The target was a bacterial SinR family protein.

Target sequence: MKKRFVVCYSDNIPKEKEMHFIQFIKDNKLGWWHWISNMWLLVDSSGQMTASILRDKICKLYSENRVMVIELDGDRDTWAGFGPTQPKNMFDWIKQNWGKD

Starting minibinder: SKKIEYLSYKLKKKTKKSESDILILKLKDENGNKASLTLYEKDGKVKAKISNPKLVLSDDDLEFYKNVYDMFVDKGYGGRPN

Folding the sequences together gives this model.
């Protein structure tokens, strides 16, 4: 079952530590969206990822941050955003990957 | 596909003399081969060069790192509709 997560943290993570989170995303074959510096949308097609695992990973990388992870499991959640469509469209990935199957 | 480890990065910001920001990723594969993956933009497209061809990147790996380049250079936070 596909799982969807929102990850937010209070302070920007230094790029070096952010690259380790990016590597973790790659290793776990997660879909990812990162257009807002302190927020990620993540998709796990395997169904094995949990909010606790994601929180712990961010806390390990930058322990002074405040972190919140929310798994979206409802049928009626919606989204709305404002942002660029050029040179890349901020919303194409969300339209293609974020919805319920 | 082979696991690729990230080791470090270097970001060279665009200057009057350069055409784009340049992101250099130091990578290692499972066999211990190390390489620099140099990412840059030319003609509106992200390009990549690898210093050690023994470290082989799949098409999926390459697409992943090109998206990392876009994230590093803060592209797409502003723009116009198509």
């Amino acid at each position: 079952m596909k799982k969807r997560f929102v990850v937010c943290y209070s302070d920007n993570i230094p790029k070096e530590k952010e690259m380790h989170f990016i590597q973790f995303i790659k290793d776990n074959k997660l879909g990812w969206w990162h257009w807002i510096s302190n927020m990620w949308l993540l998709v796990d097609s395997s169904g094995q990822m949990t909010a606790s695992i994601l929180r712990d990973k961010i806390c390990k990388l930058y322990s002074e941050n405040r972190v919140m992870v929310i798994e979206l499991d409802g049928d009626r959640d919606t989204w709305a955003g404002f942002g660029p469509t050029q040179p890349k469209n901020m919303f194409d990935w969300i339209k293609q990957n974020w919805g319920k199957d | 596909s082979k696991k690729i480890e990230y080791l470090s990065y270097k970001l060279k910001k665009k200057t009057k003399k350069s055409e784009s920001d340049i992101l250099i990723l130091k990578l290692k594969d499972e066999n211990g081969n190390k390489a620099s993956l140099t990412l840059y933009e030319k003609d509106g497209k992200v390009k990549a060069k690898i210093s050690n061809p023994k470290l082989v990147l799949s098409d999926d790996d390459l697409e992943f790192y090109k998206n990392v380049y876009d994230m590093f250079v803060d592209k797409g936070y502003g723009g116009r509709p198509n």

All structures, and every verdict on whether a mutation helped, hurt or left binding alone, came from computation rather than measurement.

## Mutant 1: G79S

G79 sat in a loop near the binder's C-terminus and had no lasting contact with the target. Serine there gave a predicted loss, and the mutant could not be placed reliably on the target. The loop may have needed a backbone shape that glycine adopts more easily, although no contact showed this.

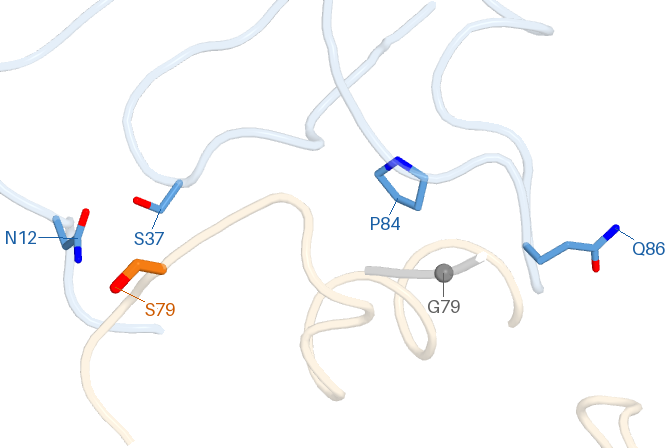
G79S overlaid on the parent's pose near target N12, S37, P84 and Q86, with the old side chain gray, the new one orange and target residues blue. Throughout, dashed lines are the polar contacts of just the one model drawn; only those that persist from model to model count as bonds in the text.

## Mutant 2: F64L/M71W/F72V

These mutations all fell on the binder's helix. F64 had rested against target I22, K26 and W32, M71 against I22, W32 and H34, and F72 against K15 and M19. The calculation disfavored the combination and found no dependable binding orientation. Shrinking both phenylalanines while enlarging the methionine probably spoiled the fit of this face, but the individual effects could not be separated.

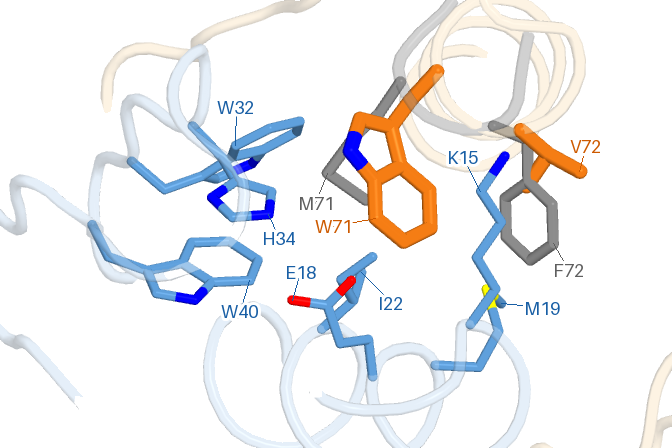
M71W and F72V beside target K15, E18, M19, I22, W32, H34 and W40.

## Mutant 3: L25R

L25, on the binder's second strand, only grazed target M19. Arginine brought a large predicted loss and left the arrangement of the complex uncertain. A leucine with so little target contact may mainly support the binder's own packing, where a charged group would be hard to accommodate.

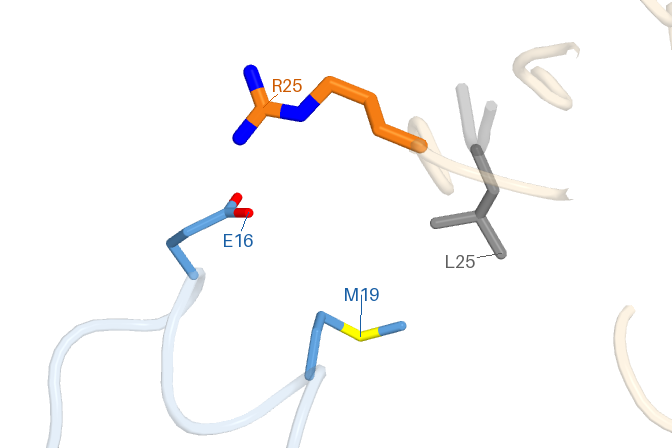
L25R overlaid on the parent's pose, with target E16 and M19.

## Mutant 4: Y6P

Y6, on the binder's first strand, lay against target E16, M19 and H20, hydrogen-bonding to E16 and, through its backbone, to Q23. Proline was disfavored, and no trustworthy complex emerged. It lacks both the aromatic ring and the backbone NH, and it tends to distort strands, any of which could have loosened this edge of the interface.

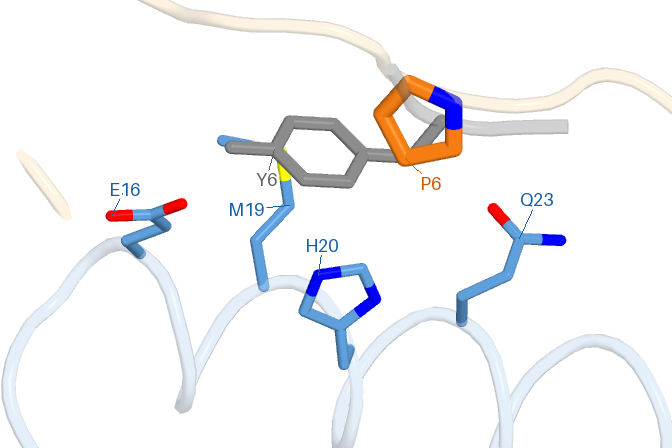
Y6P with target E16, M19, H20 and Q23.

## Mutant 5: L7P/D61L/R80K

In the parent, L7 on the first strand brushed target E16, D61 on the helix formed a salt bridge with target K26, and R80 in the tail had no regular partner. The result was a predicted loss, with no well-defined complex to inspect. A proline in the strand and the removal of the charge facing K26 were both plausible causes. The starting design remained the parent.

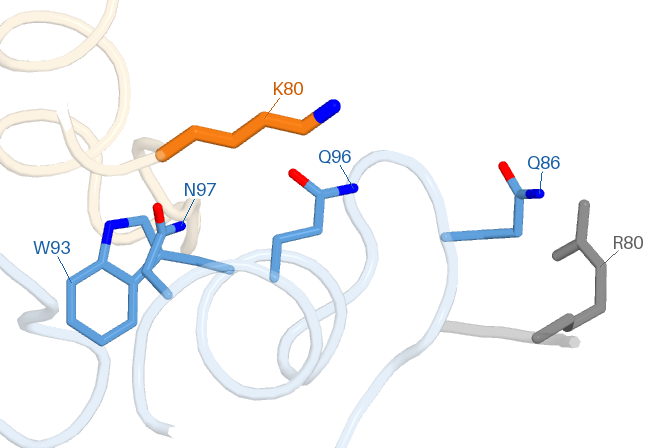
R80K overlaid on the parent's pose, near target Q86, W93, Q96 and N97.

## Mutant 6: M71D

The helix residue M71 had been nestled against target I22, W32 and H34. Aspartate produced a large predicted gain, and this mutant became the parent.

D71 still touched W32 and H34, but added a salt bridge to target K15 and a hydrogen bond to H34. The site looked hydrophobic with methionine in it, yet it was bordered by polar groups that a short carboxylate could engage. Those interactions apparently outweighed both the lost I22 contact and the nearby negative charge of target E18.

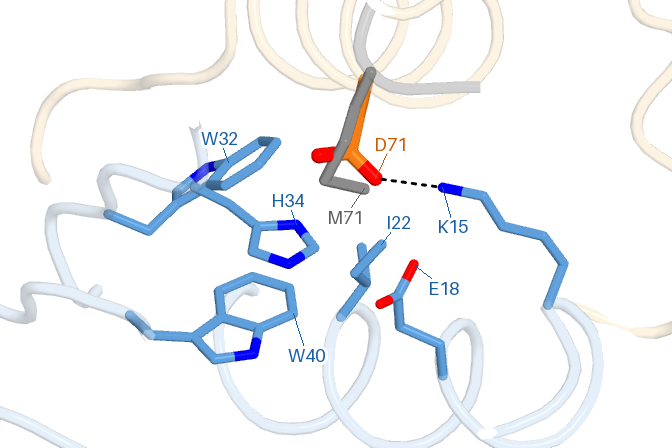
M71D among target K15, E18, I22, W32, H34 and W40.

## Mutant 7: K10R/N67G/D71M

K10 on the binder's first strand had no consistent target contact. On the helix, N67 leaned on target W32, and D71 held its polar links to K15 and H34. This set was strongly disfavored.

R10 remained uninvolved, G67 hardly reached W32, and M71 lay against target E18, I22 and H34 without the polar links. The hydrogen bond from binder Y6 to target E16 also disappeared. Given the previous mutant, losing the aspartate was the likeliest cause, though glycine may also have destabilized the helix.

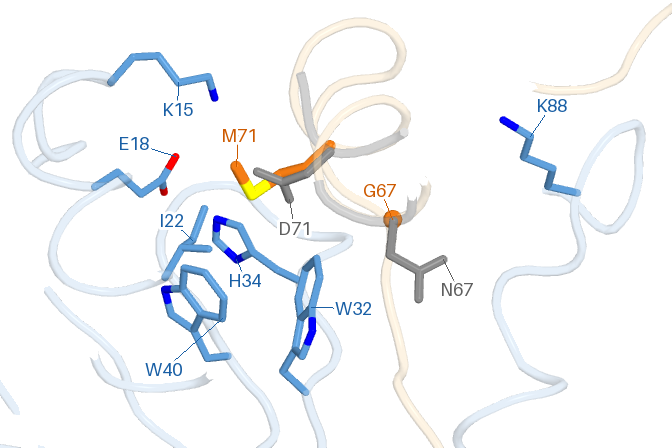
D71M and N67G with target K15, E18, I22, W32, H34, W40 and K88.

## Mutant 8: Y77N

Y77, on the binder's fifth strand, rested on target W35. A large predicted loss followed its replacement with asparagine. N77 still touched W35, but the binder as a whole sat differently on the target. The local contact did not explain the loss, which may have reflected that repositioning.

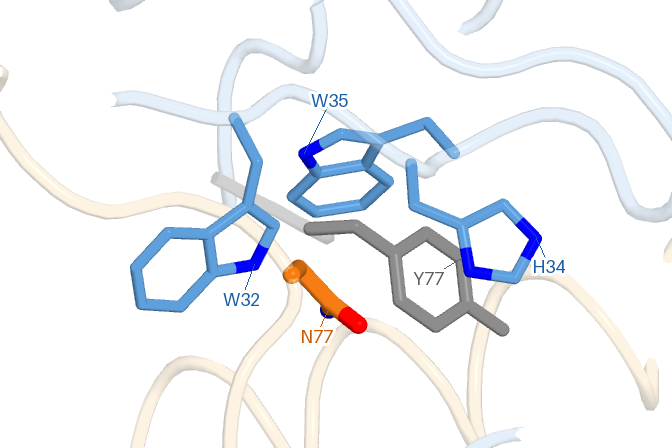
Y77N beside target W32, H34 and W35.

## Mutant 9: G78T

G78, next along the same strand, made glancing contact with target W32, W33, H34 and W93. The calculation heavily disfavored threonine and could not settle on a reliable complex. Glycine probably let the backbone approach this aromatic cluster more closely than a branched side chain would allow.

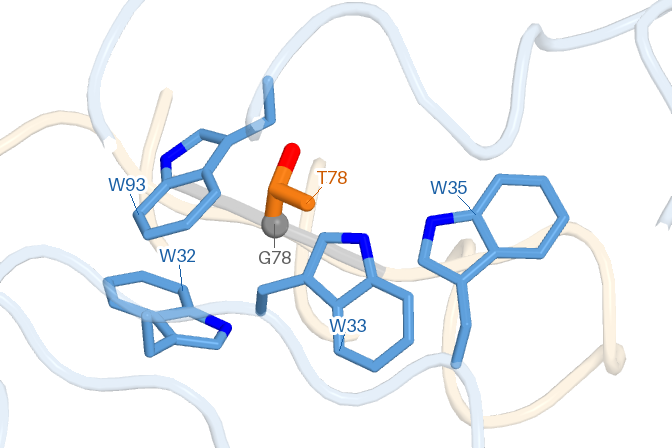
G78T near target W32, W33, W35 and W93.

## Mutant 10: R80K

R80 in the binder's tail skimmed target L30, G31, W93 and N97. Lysine left predicted binding essentially unchanged, and the parent was kept.

K80 made the same light contacts, as might be expected of another long, positive side chain. Binder P81 picked up a contact with target V43, and binder N82 a backbone hydrogen bond with K29, to no evident benefit. This suggested that the loss in mutant 5 had come from its other mutations, although that parent was different.

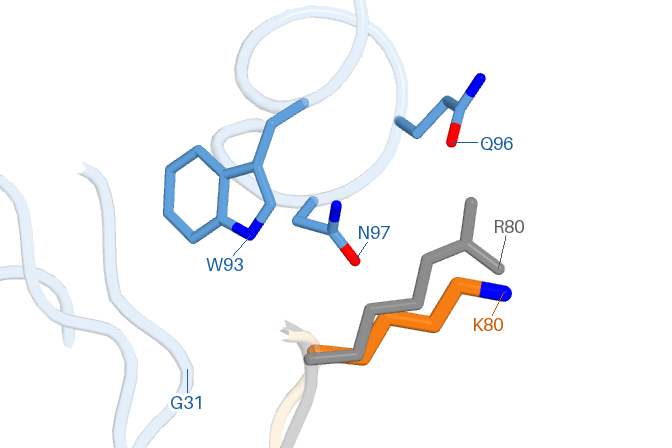
R80K with target G31, W93, Q96 and N97.

## Mutant 11: N31D/Y77S/R80L

N31 lay in a binder loop without a stable target contact, Y77 rested on target W35, and R80 lightly touched target L30, G31, W93 and N97. Together the mutations gave a predicted gain, and all were carried forward in the new parent.

S77 now sat against target W32 and formed a backbone-to-backbone hydrogen bond with H34, while D31 stayed out of the interface and L80 kept the same faint contacts. Closer strand pairing was a reasonable explanation, but serine was never tested alone. Nor was simply removing the ring enough, as Y77N had shown.

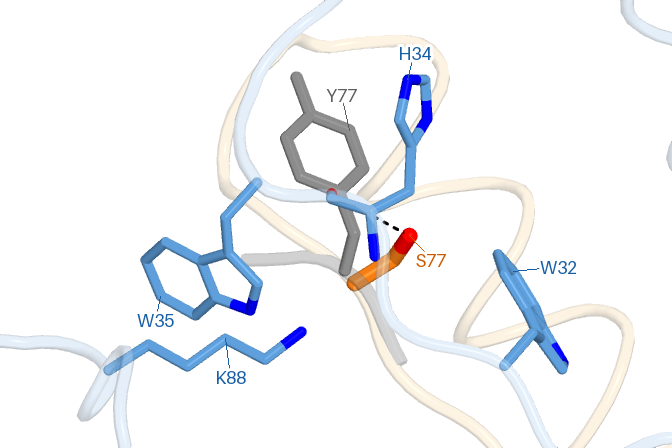
Y77S with target W32, H34, W35 and K88.

## Mutant 12: Y65L

Y65 on the binder's helix lay along target K26. With leucine, the predicted loss was large. L65 no longer held contact with the target, and the first strand lost the backbone hydrogen bonds from I4 and Y6 to target Q23, along with the bond from Y6 to target E16. The tyrosine ring may therefore have both covered the lysine's aliphatic stem and helped to position that strand.

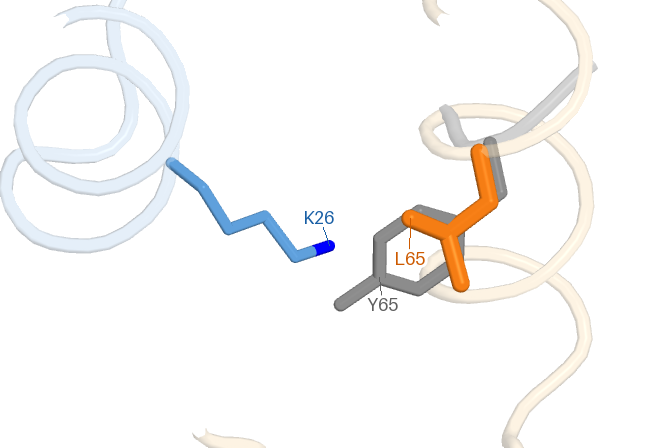
Y65L next to target K26.

## Mutant 13: Y6P/N67D/P81V

In this parent, Y6 on the first strand touched target M19 and hydrogen-bonded to E16 and Q23. N67 on the helix met target W32, and P81 in the tail met target G31. The calculation disfavored the mutant.

P6 contacted M19 and Q23 without the hydrogen bonds, D67 stayed on W32, and V81 lay against target K26. Binder V68 also came off M19. Proline at position 6 was the leading suspect, since it had already been disfavored alone.

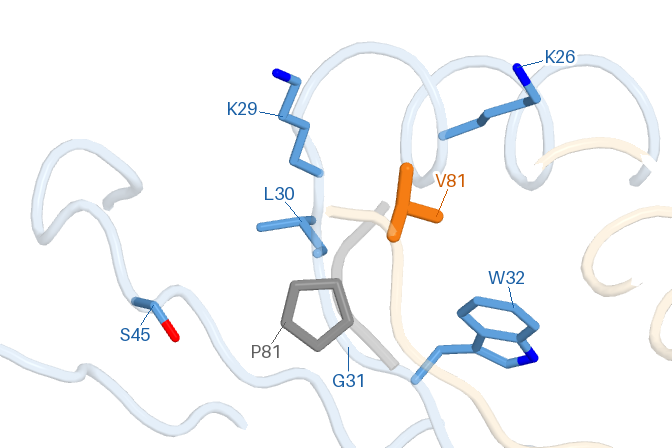
P81V near target K26, K29, L30, G31, W32 and S45.

## Mutant 14: D71M/S77Y/L80K

Before these changes, D71 on the helix bonded to target K15 and H34, S77 on the fifth strand paired with the H34 backbone, and L80 in the tail made only light contacts. The outcome was a large predicted loss.

M71 returned to target I22, W32 and H34, Y77 returned to W35, and K80 found no lasting partner. Trading polar bonds around H34 for packing alone probably did the damage, in line with mutant 7.

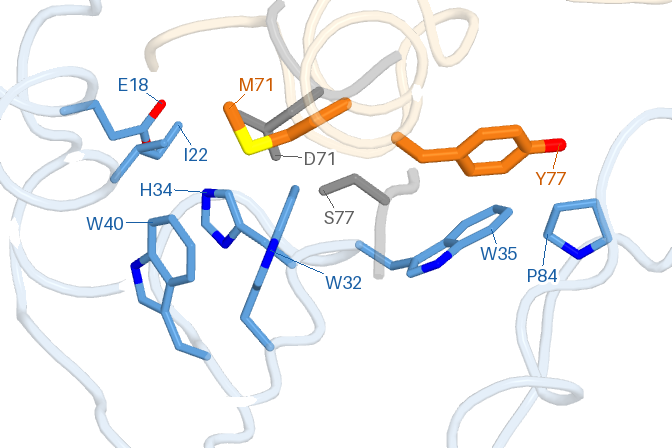
D71M and S77Y with target E18, I22, W32, H34, W35, W40 and P84.

## Mutant 15: L7F

L7 on the binder's first strand just reached target E16. Phenylalanine was disfavored.

F7 made no persistent target contact, and the differences appeared elsewhere. Binder K75 settled against target H34 and W35, G76 replaced S77 as the backbone partner of H34, and binder G79 lost its hydrogen bonds to target W32 and W93. The larger ring may have disturbed the binder's own packing, but the contacts gave no clear cause.

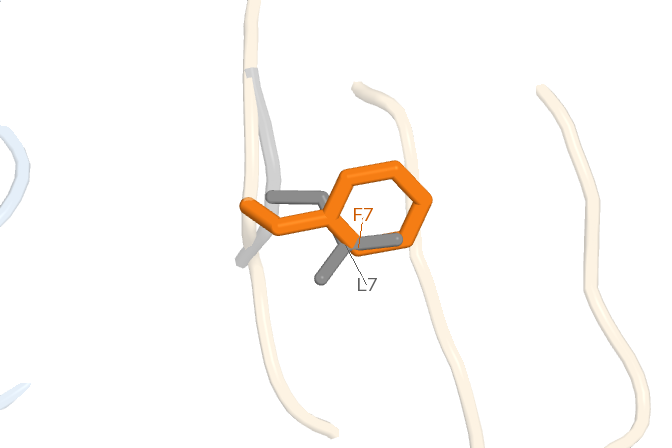
L7F, with no target residue close enough to be drawn.

## Mutant 16: L25Y

L25 on the second strand again started with only marginal contact to target M19. Tyrosine led to a predicted loss.

Y25 did lie more fully against M19, and new contacts joined binder Y9 to M19, V68 to target I22, and D74 to target K15 through a salt bridge. However, D71 lost its own bridge to K15, and binder I4 lost its hydrogen bond to target Q23. As with arginine, a larger and more polar residue seemed a poor fit, and the added packing did not compensate.

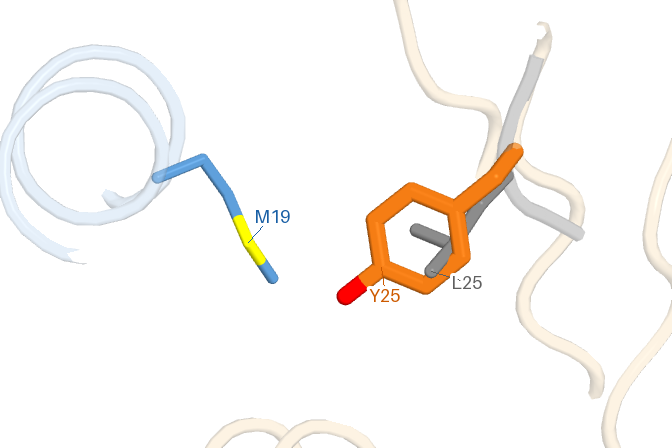
L25Y beside target M19.

## Mutant 17: Y6T/F64M/N82D

Y6 on the first strand engaged target E16, M19 and Q23, F64 on the helix sat among target I22, K26 and W32, and the terminal N82 brushed target K29. The calculation strongly disfavored this combination.

T6 kept M19 and the backbone bond to Q23, exchanging the E16 hydrogen bond for another to Q23. M64 no longer reached I22, and D82 had no regular contact. Elsewhere, binder F72 gained I22, V68 left M19, and the fifth strand shifted its pairing. Losing the aromatic rings may have loosened the fit against the target's helix, though no mutation was isolated.

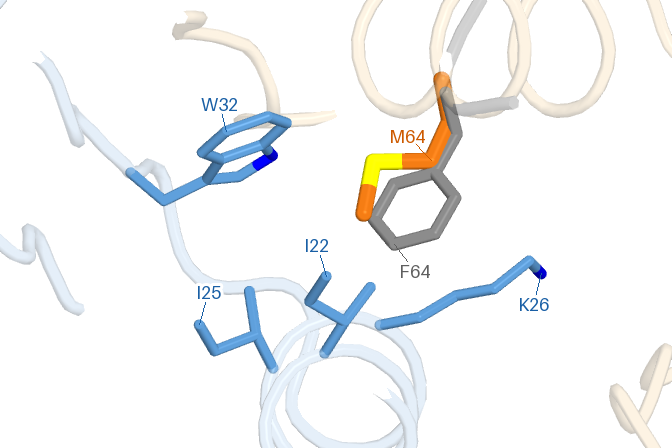
F64M with target I22, I25, K26 and W32.

## Mutant 18: V73G

V73 lay near the end of the binder's helix, with no sustained target contact. Glycine gave a predicted gain and was kept.

G73 did not engage the target either, but nearby binder K75 now rested on target W35 and K88 and made a backbone hydrogen bond to K88. Meanwhile, binder Y6 lost its hydrogen bond to target E16, D71 its backbone bond to K15, and S77 its pairing with H34. Glycine may have let the chain turn out of the helix more easily, though this mixed exchange of contacts did not establish the reason.

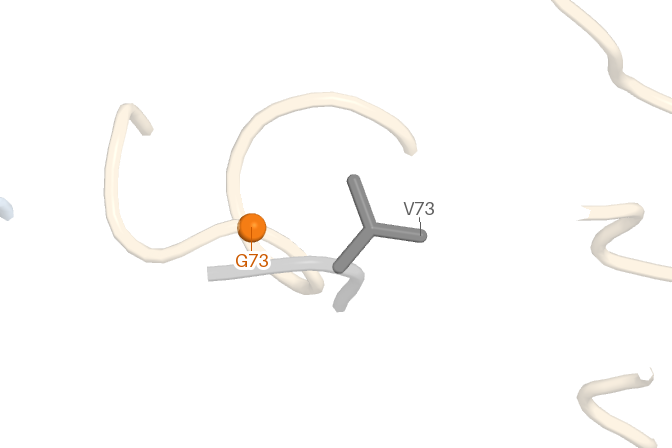
V73G, with no target residue near enough to show.

## What the predictions favor

Mutant 18 was the best design overall. It carried N31D/M71D/V73G/Y77S/R80L and showed a large predicted gain over the start, with a confidently modelled interface.

Final sequence: SKKIEYLSYKLKKKTKKSESDILILKLKDEDGNKASLTLYEKDGKVKAKISNPKLVLSDDDLEFYKNVYDDFGDKGSGGLPN

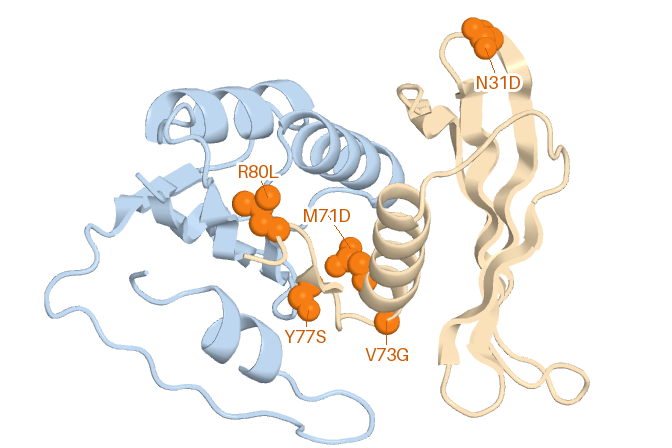
The whole final complex, with the target pale blue, the binder pale orange and side chains that differ from the start as orange spheres.

Against this target, the predictions favor a binder helix with aromatic residues at 64, 65 and 72, joined by V68, covering the surface formed by target K15, M19, I22, K26 and W32. Acidic residues complete that face, with D61 opposite target K26 and D70 opposite K88. The best-supported choice is aspartate at 71, which engages target K15 and H34.

On either side, the favored designs rely on backbone hydrogen bonds. Binder I4 and Y6 hold target Q23, while G76 and G78 pair with target H34 and W32, and S77 lies against W33 and W93. Glycine is preferred at 73, 78 and 79, and serine at 77 is supported only as part of a combination.

The calculations argue against proline in the first strand, larger residues in place of L7 or L25, asparagine at 77, methionine at 71, and replacing the interface aromatics at 6, 64, 65 and 72, although 64 and 72 were changed only alongside other positions.